Side-chain changes in a minibinder against a Hint domain protein

Our target is a Hedgehog/Intein (Hint) domain-containing protein from Paracoccaceae.

Target sequence: MLCEGGQDVCFETPQAAPEWQADVIRKGSNLRETTTDPQTGTTTLHIVDDFGARKDADHVLITDSVARECWVIHPDDPLSARGRTHWCDILQRVNWCLRTETYSHMWADAANFHLSARIEAYEGDRLVFEKDFTETIPRDMI

Starting binder sequence: GFDPDVSLETGLEFALLILKGLFPQAVANFNPYVVVKLFRKLGIPESVIEAFKERYPDEFERYPR

A model of the two together, with the target as the first chain:
């Protein structure tokens, strides 16, 4: 929690003052790599968005976030598109640590778009929520 | 649902982190009506969804329903 329960900047308009007072624990980075299989023409895109780890200006809250993605498509077949993602998000104070791990797999067939996902939420080392989630959206509803 | 010992405040933070991991564009755009619909699809408890609504009342006025 960034603050004592009344304030939360996750989804608010940013404050007028910049957050450059935050202590950087791990600097963010981005990696994007594309490869193509010469036999099949299949293209794979790997993305790592490391948003870094920072301690906020009042030194109460640490945030740490990494997103990993892998997308595969053959350019001649749009139905071949498939994606997998993994997000690890940590929100931490001295005696309190929340961590979520989310995994997703996205693909399409002629009729639908599909999402399959797993959610794990930890308070400290204790798993306090887990769920497998699926969603199917007809393509003609796009 | 969350373990019964998880507070509503902690549950809301989990819900927001889960949403970020699965639907990051919904977090970036932050349309609260969309967020509530996604929370329900994810099985987030209604008590936590009510806590979300209480934290962001001005955002609901800002967006069309």
């Amino acid at each position: 929690m960034l603050c004592e329960g009344g304030q939360d900047v996750c989804f608010e308009t940013p404050q007028a003052a910049p957050e450059w007072q935050a202590d950087v624990i791990r600097k963010g980075s981005n990696l994007r790599e594309t490869t193509t299989d010469p036999q099949t023409g299949t293209t794979t895109l790997h993305i790592v968005d490391d948003f870094g780890a920072r301690k906020d200006a009042d030194h109460v809250l640490i945030t740490d976030s990494v997103a990993r993605e892998c997308w595969v498509i053959h350019p001649d077949d749009p139905l071949s598109a498939r994606g997998r993602t993994h997000w690890c998000d940590i929100l931490q104070r001295v005696n309190w640590c929340l961590r979520t791990e989310t995994y997703s797999h996205m693909w399409a067939d002629a009729a639908n778009f599909h999402l399959s996902a797993r959610i794990e939420a930890y308070e400290g080392d204790r798993l306090v929520f887990e769920k497998d989630f699926t969603e199917t959206i007809p393509r003609d509803m796009i | 649902g969350f373990d019964p010992d998880v507070s509503l405040e902690t549950g809301l933070e989990f819900a927001l982190l889960i949403l970020k991991g699965l639907f990051p564009q919904a977090v970036a755009n932050f349309n609260p009506y969309v967020v509530v619909k996604l929370f329900r699809k994810l099985g987030i408890p209604e008590s936590v969804i009510e806590a979300f609504k209480e934290r962001y009342p001005d955002e609901f006025e800002r967006y069309p329903r």

Every structure and every effect on binding here is computed, and none is measured.

Trial 1. We begin with K41I, and predicted affinity is compromised. On the binder's third helix, K41 lies against target F133 and forms a salt bridge with target E135. Isoleucine only rests against E135. Binder L22 picks up F133, but that apparently cannot make up for the lost charge pair. The starting design remains the incumbent.

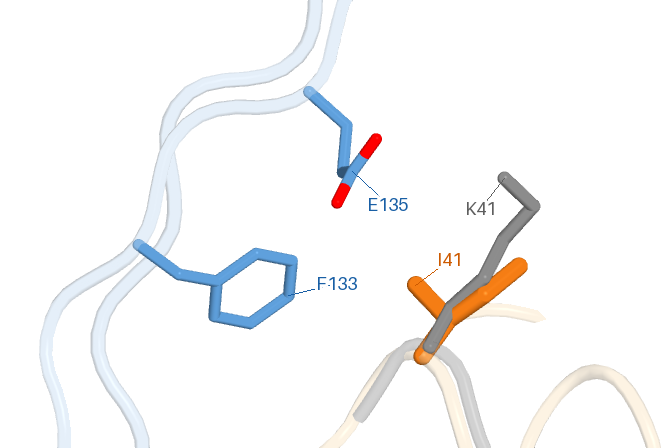
K41I beside target F133 and E135, with the old side chain gray, the new one orange and target residues blue. Each close-up shows one of several predicted models, with close polar atoms joined by dashes; the text follows the consensus of the predictions, so the two can differ.

Trial 2. For the E9M variant, the interface is predicted to bind far worse. E9, on the binder's first helix, has no steady partner in the starting design, yet with methionine the binder finds no reliable placement. The contacts don't explain this, and we keep the glutamate.

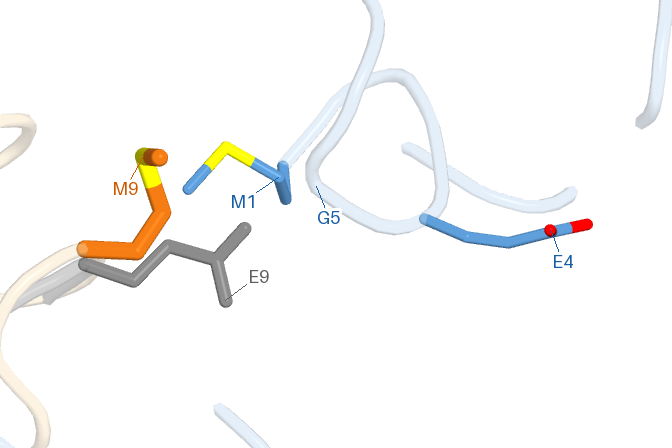
E9M laid onto the earlier design's pose, near target M1, E4 and G5.

Trial 3. With L17A, modelled engagement of the target wanes sharply. L17 reaches from the first helix to strand residues D89 and T100 of the target. Alanine leaves the docking uncertain, presumably because a lone methyl group cannot fill that space. The incumbent stands.

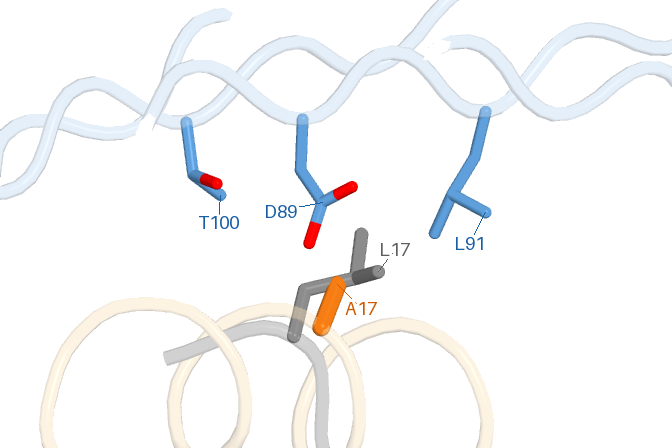
L17A with target D89, L91 and T100.

Trial 4. The computed outcome of L17M+K37E is a more stable complex. Methionine keeps target D89 and T100 and adds I90, L91, L98 and R99, although binder G21 loses its backbone hydrogen bond to target W87. Position 37, on the third helix, has no steady contact before or after. A longer, flexible side chain may suit these strands, but we cannot divide the credit between the changes. Both go forward in the new incumbent.

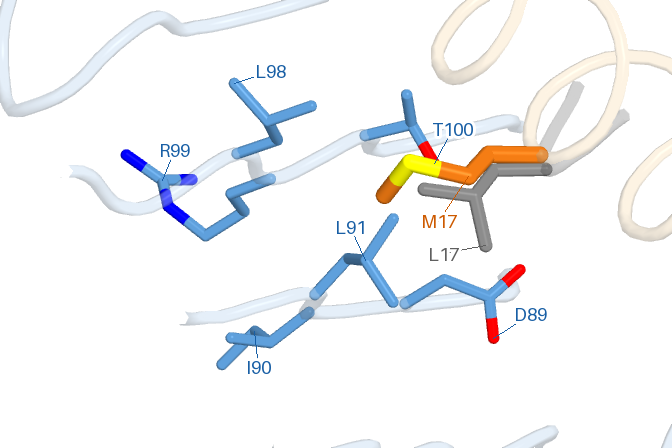
L17M among target D89, I90, L91, L98, R99 and T100.

Trial 5. Introducing F14L+I18F greatly lowers predicted affinity. On the first helix, F14 covers target L98, T100, A121, Y122, E123 and V128, and leucine retains only L98 and A121. At 18, phenylalanine keeps isoleucine's partners, I119 and F129, and extends to T100 and A121. The new ring may fit awkwardly despite its reach, though this trial alone cannot separate the changes. We drop the pair.

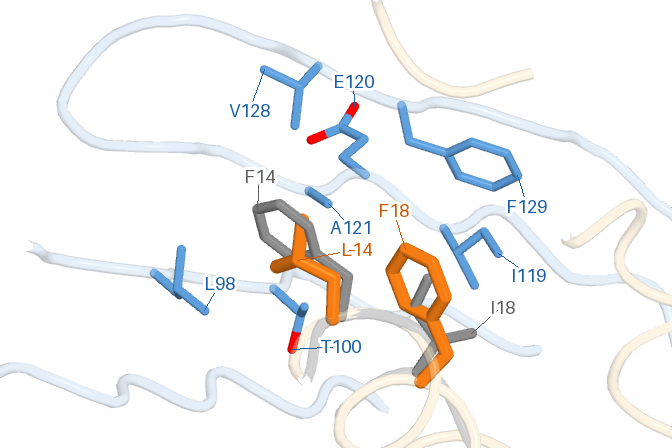
F14L+I18F with target L98, T100, I119, A121, V128 and F129.

Trial 6. With E9M+E13Q, predicted affinity is badly compromised. In the incumbent, binder E9 now forms a salt bridge with target R93, while E13, a helical turn away, lies on L91 and L98. The variant has no dependable pose. Removing both negative charges near an arginine could matter, but E9M was already damaging alone, so we learn little about glutamine. Both glutamates stay.

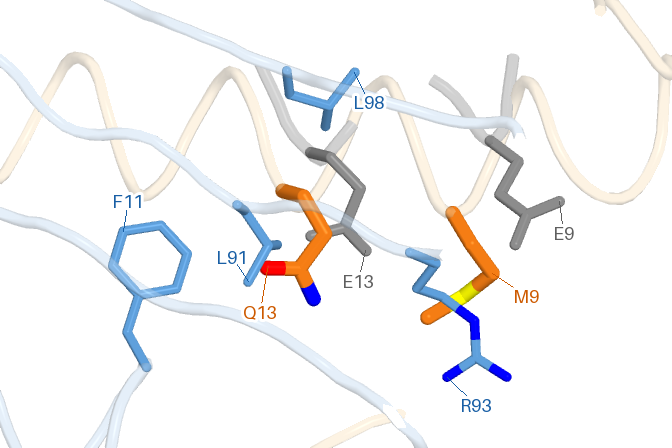
E9M+E13Q near target F11, L91, R93 and L98.

Trial 7. The G1W+P24W variant is predicted to bind far worse. The binder's first residue only grazes target V128 and F129, while P24, in the second helix, rests on target W87. With the tryptophans, no convincing complex emerges. Their bulk may be hard to accommodate, or the lost proline may have shaped the helix. Neither change is kept.

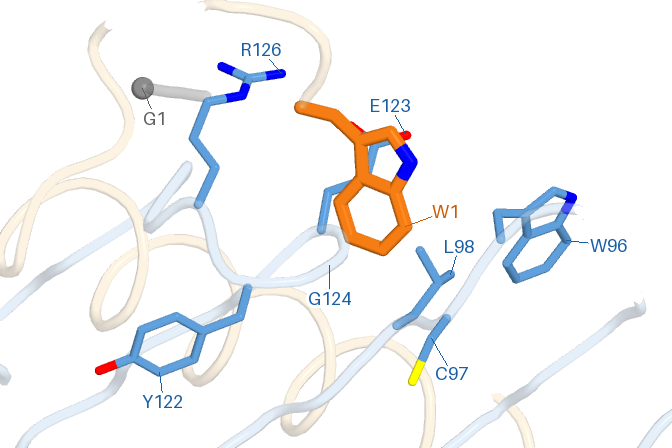
G1W laid onto the earlier design's pose, near target W96, L98, Y122, E123 and R126.

Trial 8. For F14H+L42Q, computed engagement falls steeply. F14 occupies the largely hydrophobic patch around target L98 and A121, and L42, on the third helix, leans on target F133. Both replacements are more polar, and the binder's position becomes uncertain. Burying polar groups without partners is costly, which could apply at either site. The incumbent holds.

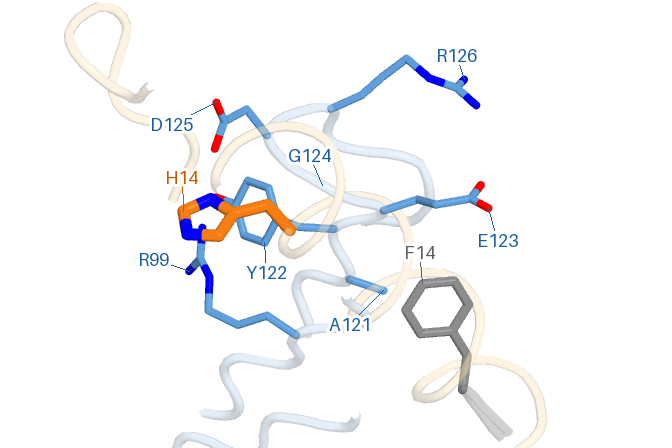
F14H laid onto the earlier design's pose, near target A121, Y122, E123 and R126.

Trial 9. F14Y+F30Y strongly destabilizes the modelled complex. Each change adds just a hydroxyl, one at the patch around target L98 and A121, the other in a binder loop with no steady target contact. No trustworthy pose results. There may be no room for a hydroxyl at 14, or tyrosine at 30 may disturb the binder's own fold. We discard both.

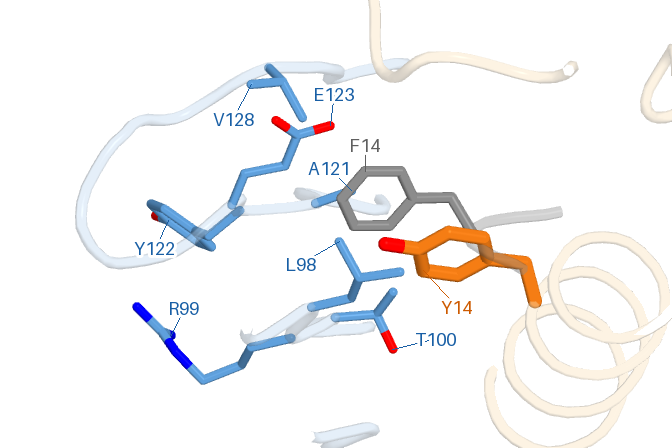
F14Y with target L98, T100, A121, Y122, E123 and V128.

Trial 10. Introducing E13R+M17P sharply reduces expected affinity. Arginine reverses the charge over target L91 and L98, and proline removes methionine's broad contact with the strands around D89 and T100. Proline also lacks the backbone hydrogen that a helix needs. Either change could explain why the docking becomes unreliable, and neither goes forward.

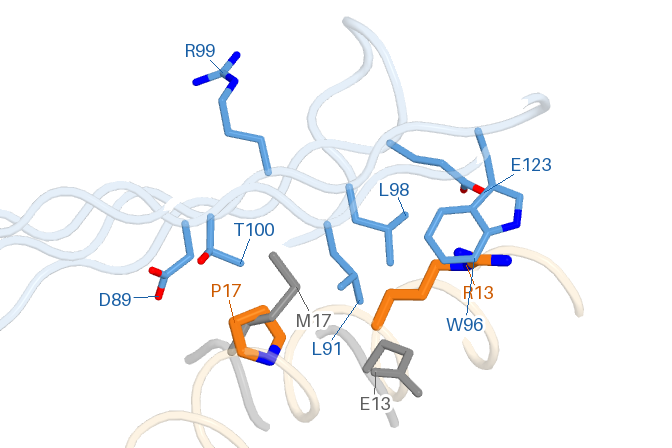
E13R+M17P laid onto the earlier design's pose, near target D89, L91, W96, L98 and T100.

Trial 11. For E13D, predicted affinity is severely compromised. Aspartate keeps the charge but is one methylene shorter, so it still touches target L91 and no longer reaches L98. We can infer that charge alone is not enough here. Aspartate's weaker preference for helices may also contribute. E13 stays.

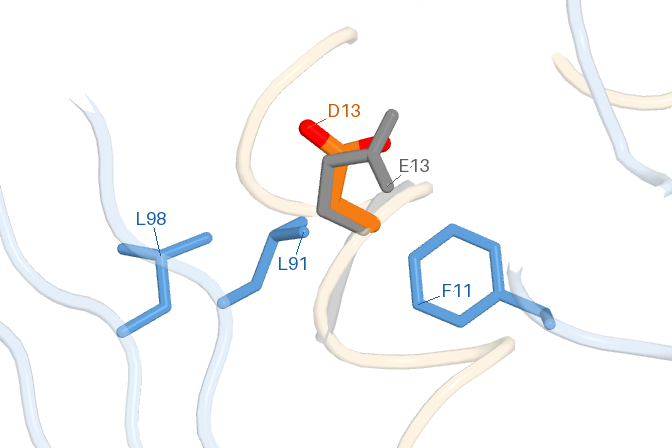
E13D with target F11, L91 and L98.

Trial 12. For the I18S variant, the modelled interface binds much worse. I18 nestles against target I119 and F129. With serine, the binder adopts a different pose, and position 18 meets target W87 instead. That suggests the isoleucine helps hold the first helix in place, a job for which serine is too small and polar. We retain I18.

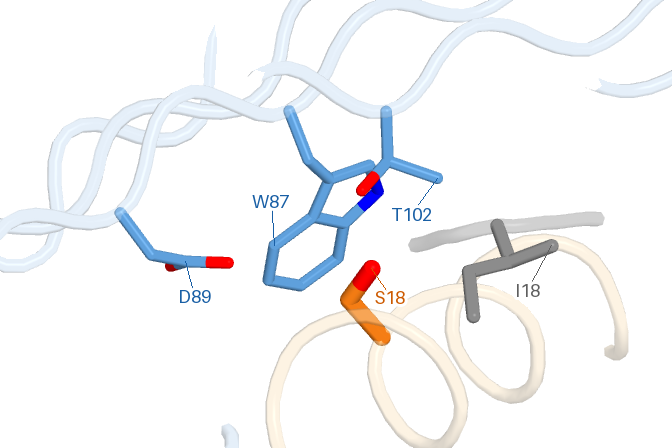
I18S with the old binder laid onto the new pose, near target W87, D89 and T102.

Trial 13. With T10F, predicted engagement wanes dramatically. T10 is a small first-helix residue touching target L98. Phenylalanine might seem a natural partner for a leucine, but the binder no longer settles in a credible position. The ring is probably too large for this spot, and the incumbent is unchanged.

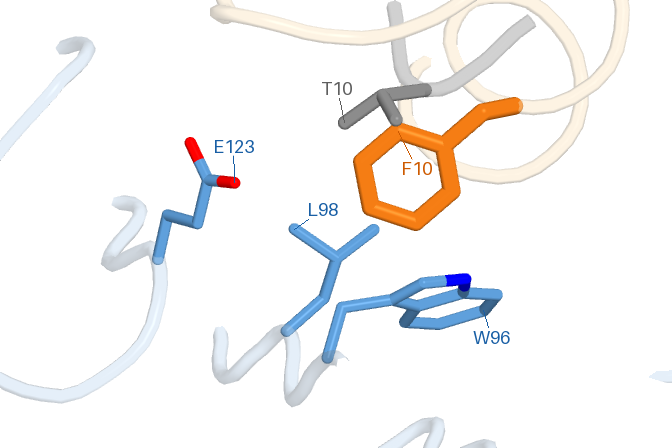
T10F with target W96, L98 and E123.

Trial 14. The computed outcome of E9L+L42Y is a far less stable complex. Leucine at 9 cannot form the salt bridge to target R93, and tyrosine puts a larger, more polar group where L42 meets target F133. With no reliable pose, we cannot say which matters more. Both are set aside.

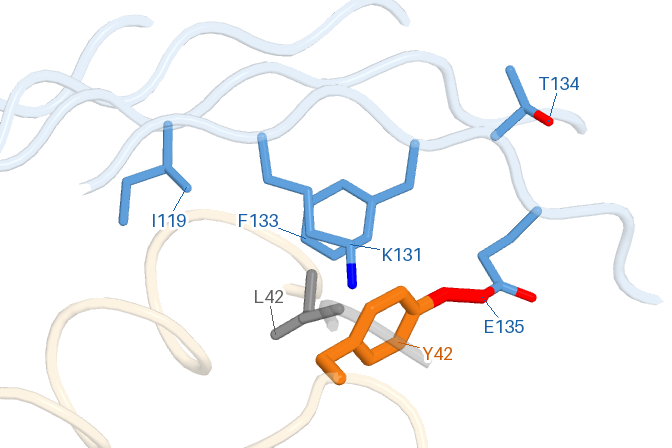
L42Y near target I119, K131, F133 and E135.

Trial 15. Introducing L22R drastically lowers predicted affinity. L22, at the end of the first helix, sits on target T102, A117 and I119. Arginine brings a long, charged side chain to this uncharged patch, and the cost of burying it plausibly explains why no clear docking remains. We keep the leucine.

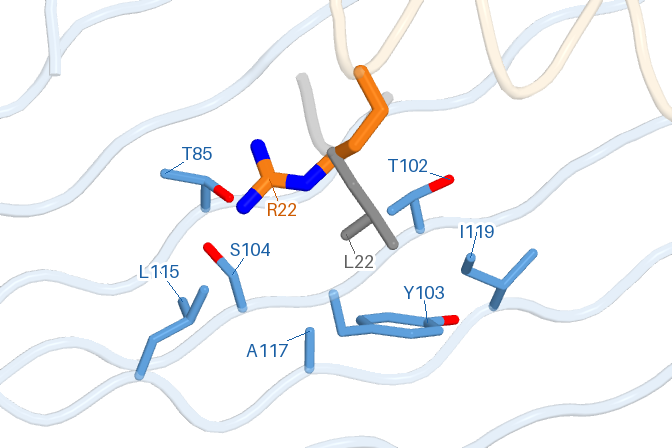
L22R near target T102, L115, A117 and I119.

Trial 16. With F14L alone, predicted affinity improves. Leucine holds target L98 and A121 while giving up T100, Y122, E123 and V128. Meanwhile, binder T10 gains packing and a hydrogen bond with target E123, and binder F2 gains contact with V128. The smaller hydrophobic side chain may let these residues settle closer. This also points to I18F, alone or combined with L14, as the difficulty in trial 5. The variant becomes the incumbent.

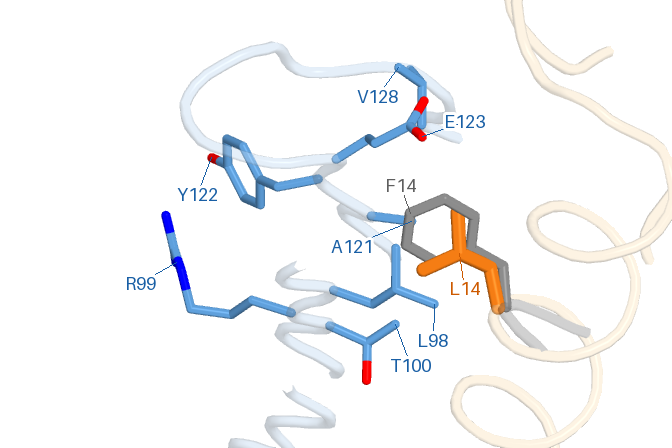
F14L with target L98, T100, A121, Y122, E123 and V128.

The best design therefore carries F14L+L17M+K37E. Its modelled interface is confident, and it is predicted to bind far better than the start.

Final binder sequence: GFDPDVSLETGLELALMILKGLFPQAVANFNPYVVVELFRKLGIPESVIEAFKERYPDEFERYPR

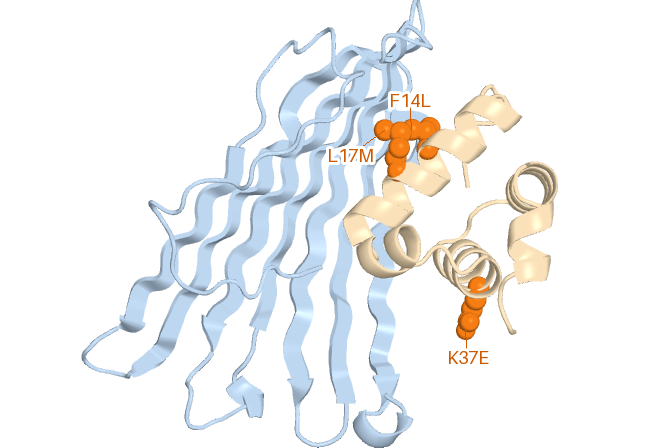
The whole final complex, with the target pale blue, the binder pale orange and side chains that differ from the start as orange spheres.

So what does this target want? The predictions favor a helix laid across its strands, with hydrophobic side chains of well-matched size. On the binder, that means leucine at 14 against L98 and A121, isoleucine at 18 against I119 and F129, and leucine at 22 against T102, A117 and I119. Methionine at 17 spans the strands around D89 and T100, though its gain came together with K37E. Binder F23 and L42 cover target F133, and P24 rests on W87.

Around that core, the models favor a small threonine at 10, hydrogen bonded to target W96 and E123, and a glutamate at 13 long enough to reach L98. They also favor keeping the salt bridges from binder E9 to target R93 and from K41 to E135. Those from binder D3 to R126 and K20 to D89 persist too, but were never tested.

The predictions argue against cutting back 13, 17 or 18, a ring at 10, a charge at 22, and hydrophobic replacements at 9 or 41. From paired changes, they more tentatively discourage a ring at 18, polar rings at 14 and proline inside the first helix. Here they favor a side chain that fits its site over one that merely touches more of the target.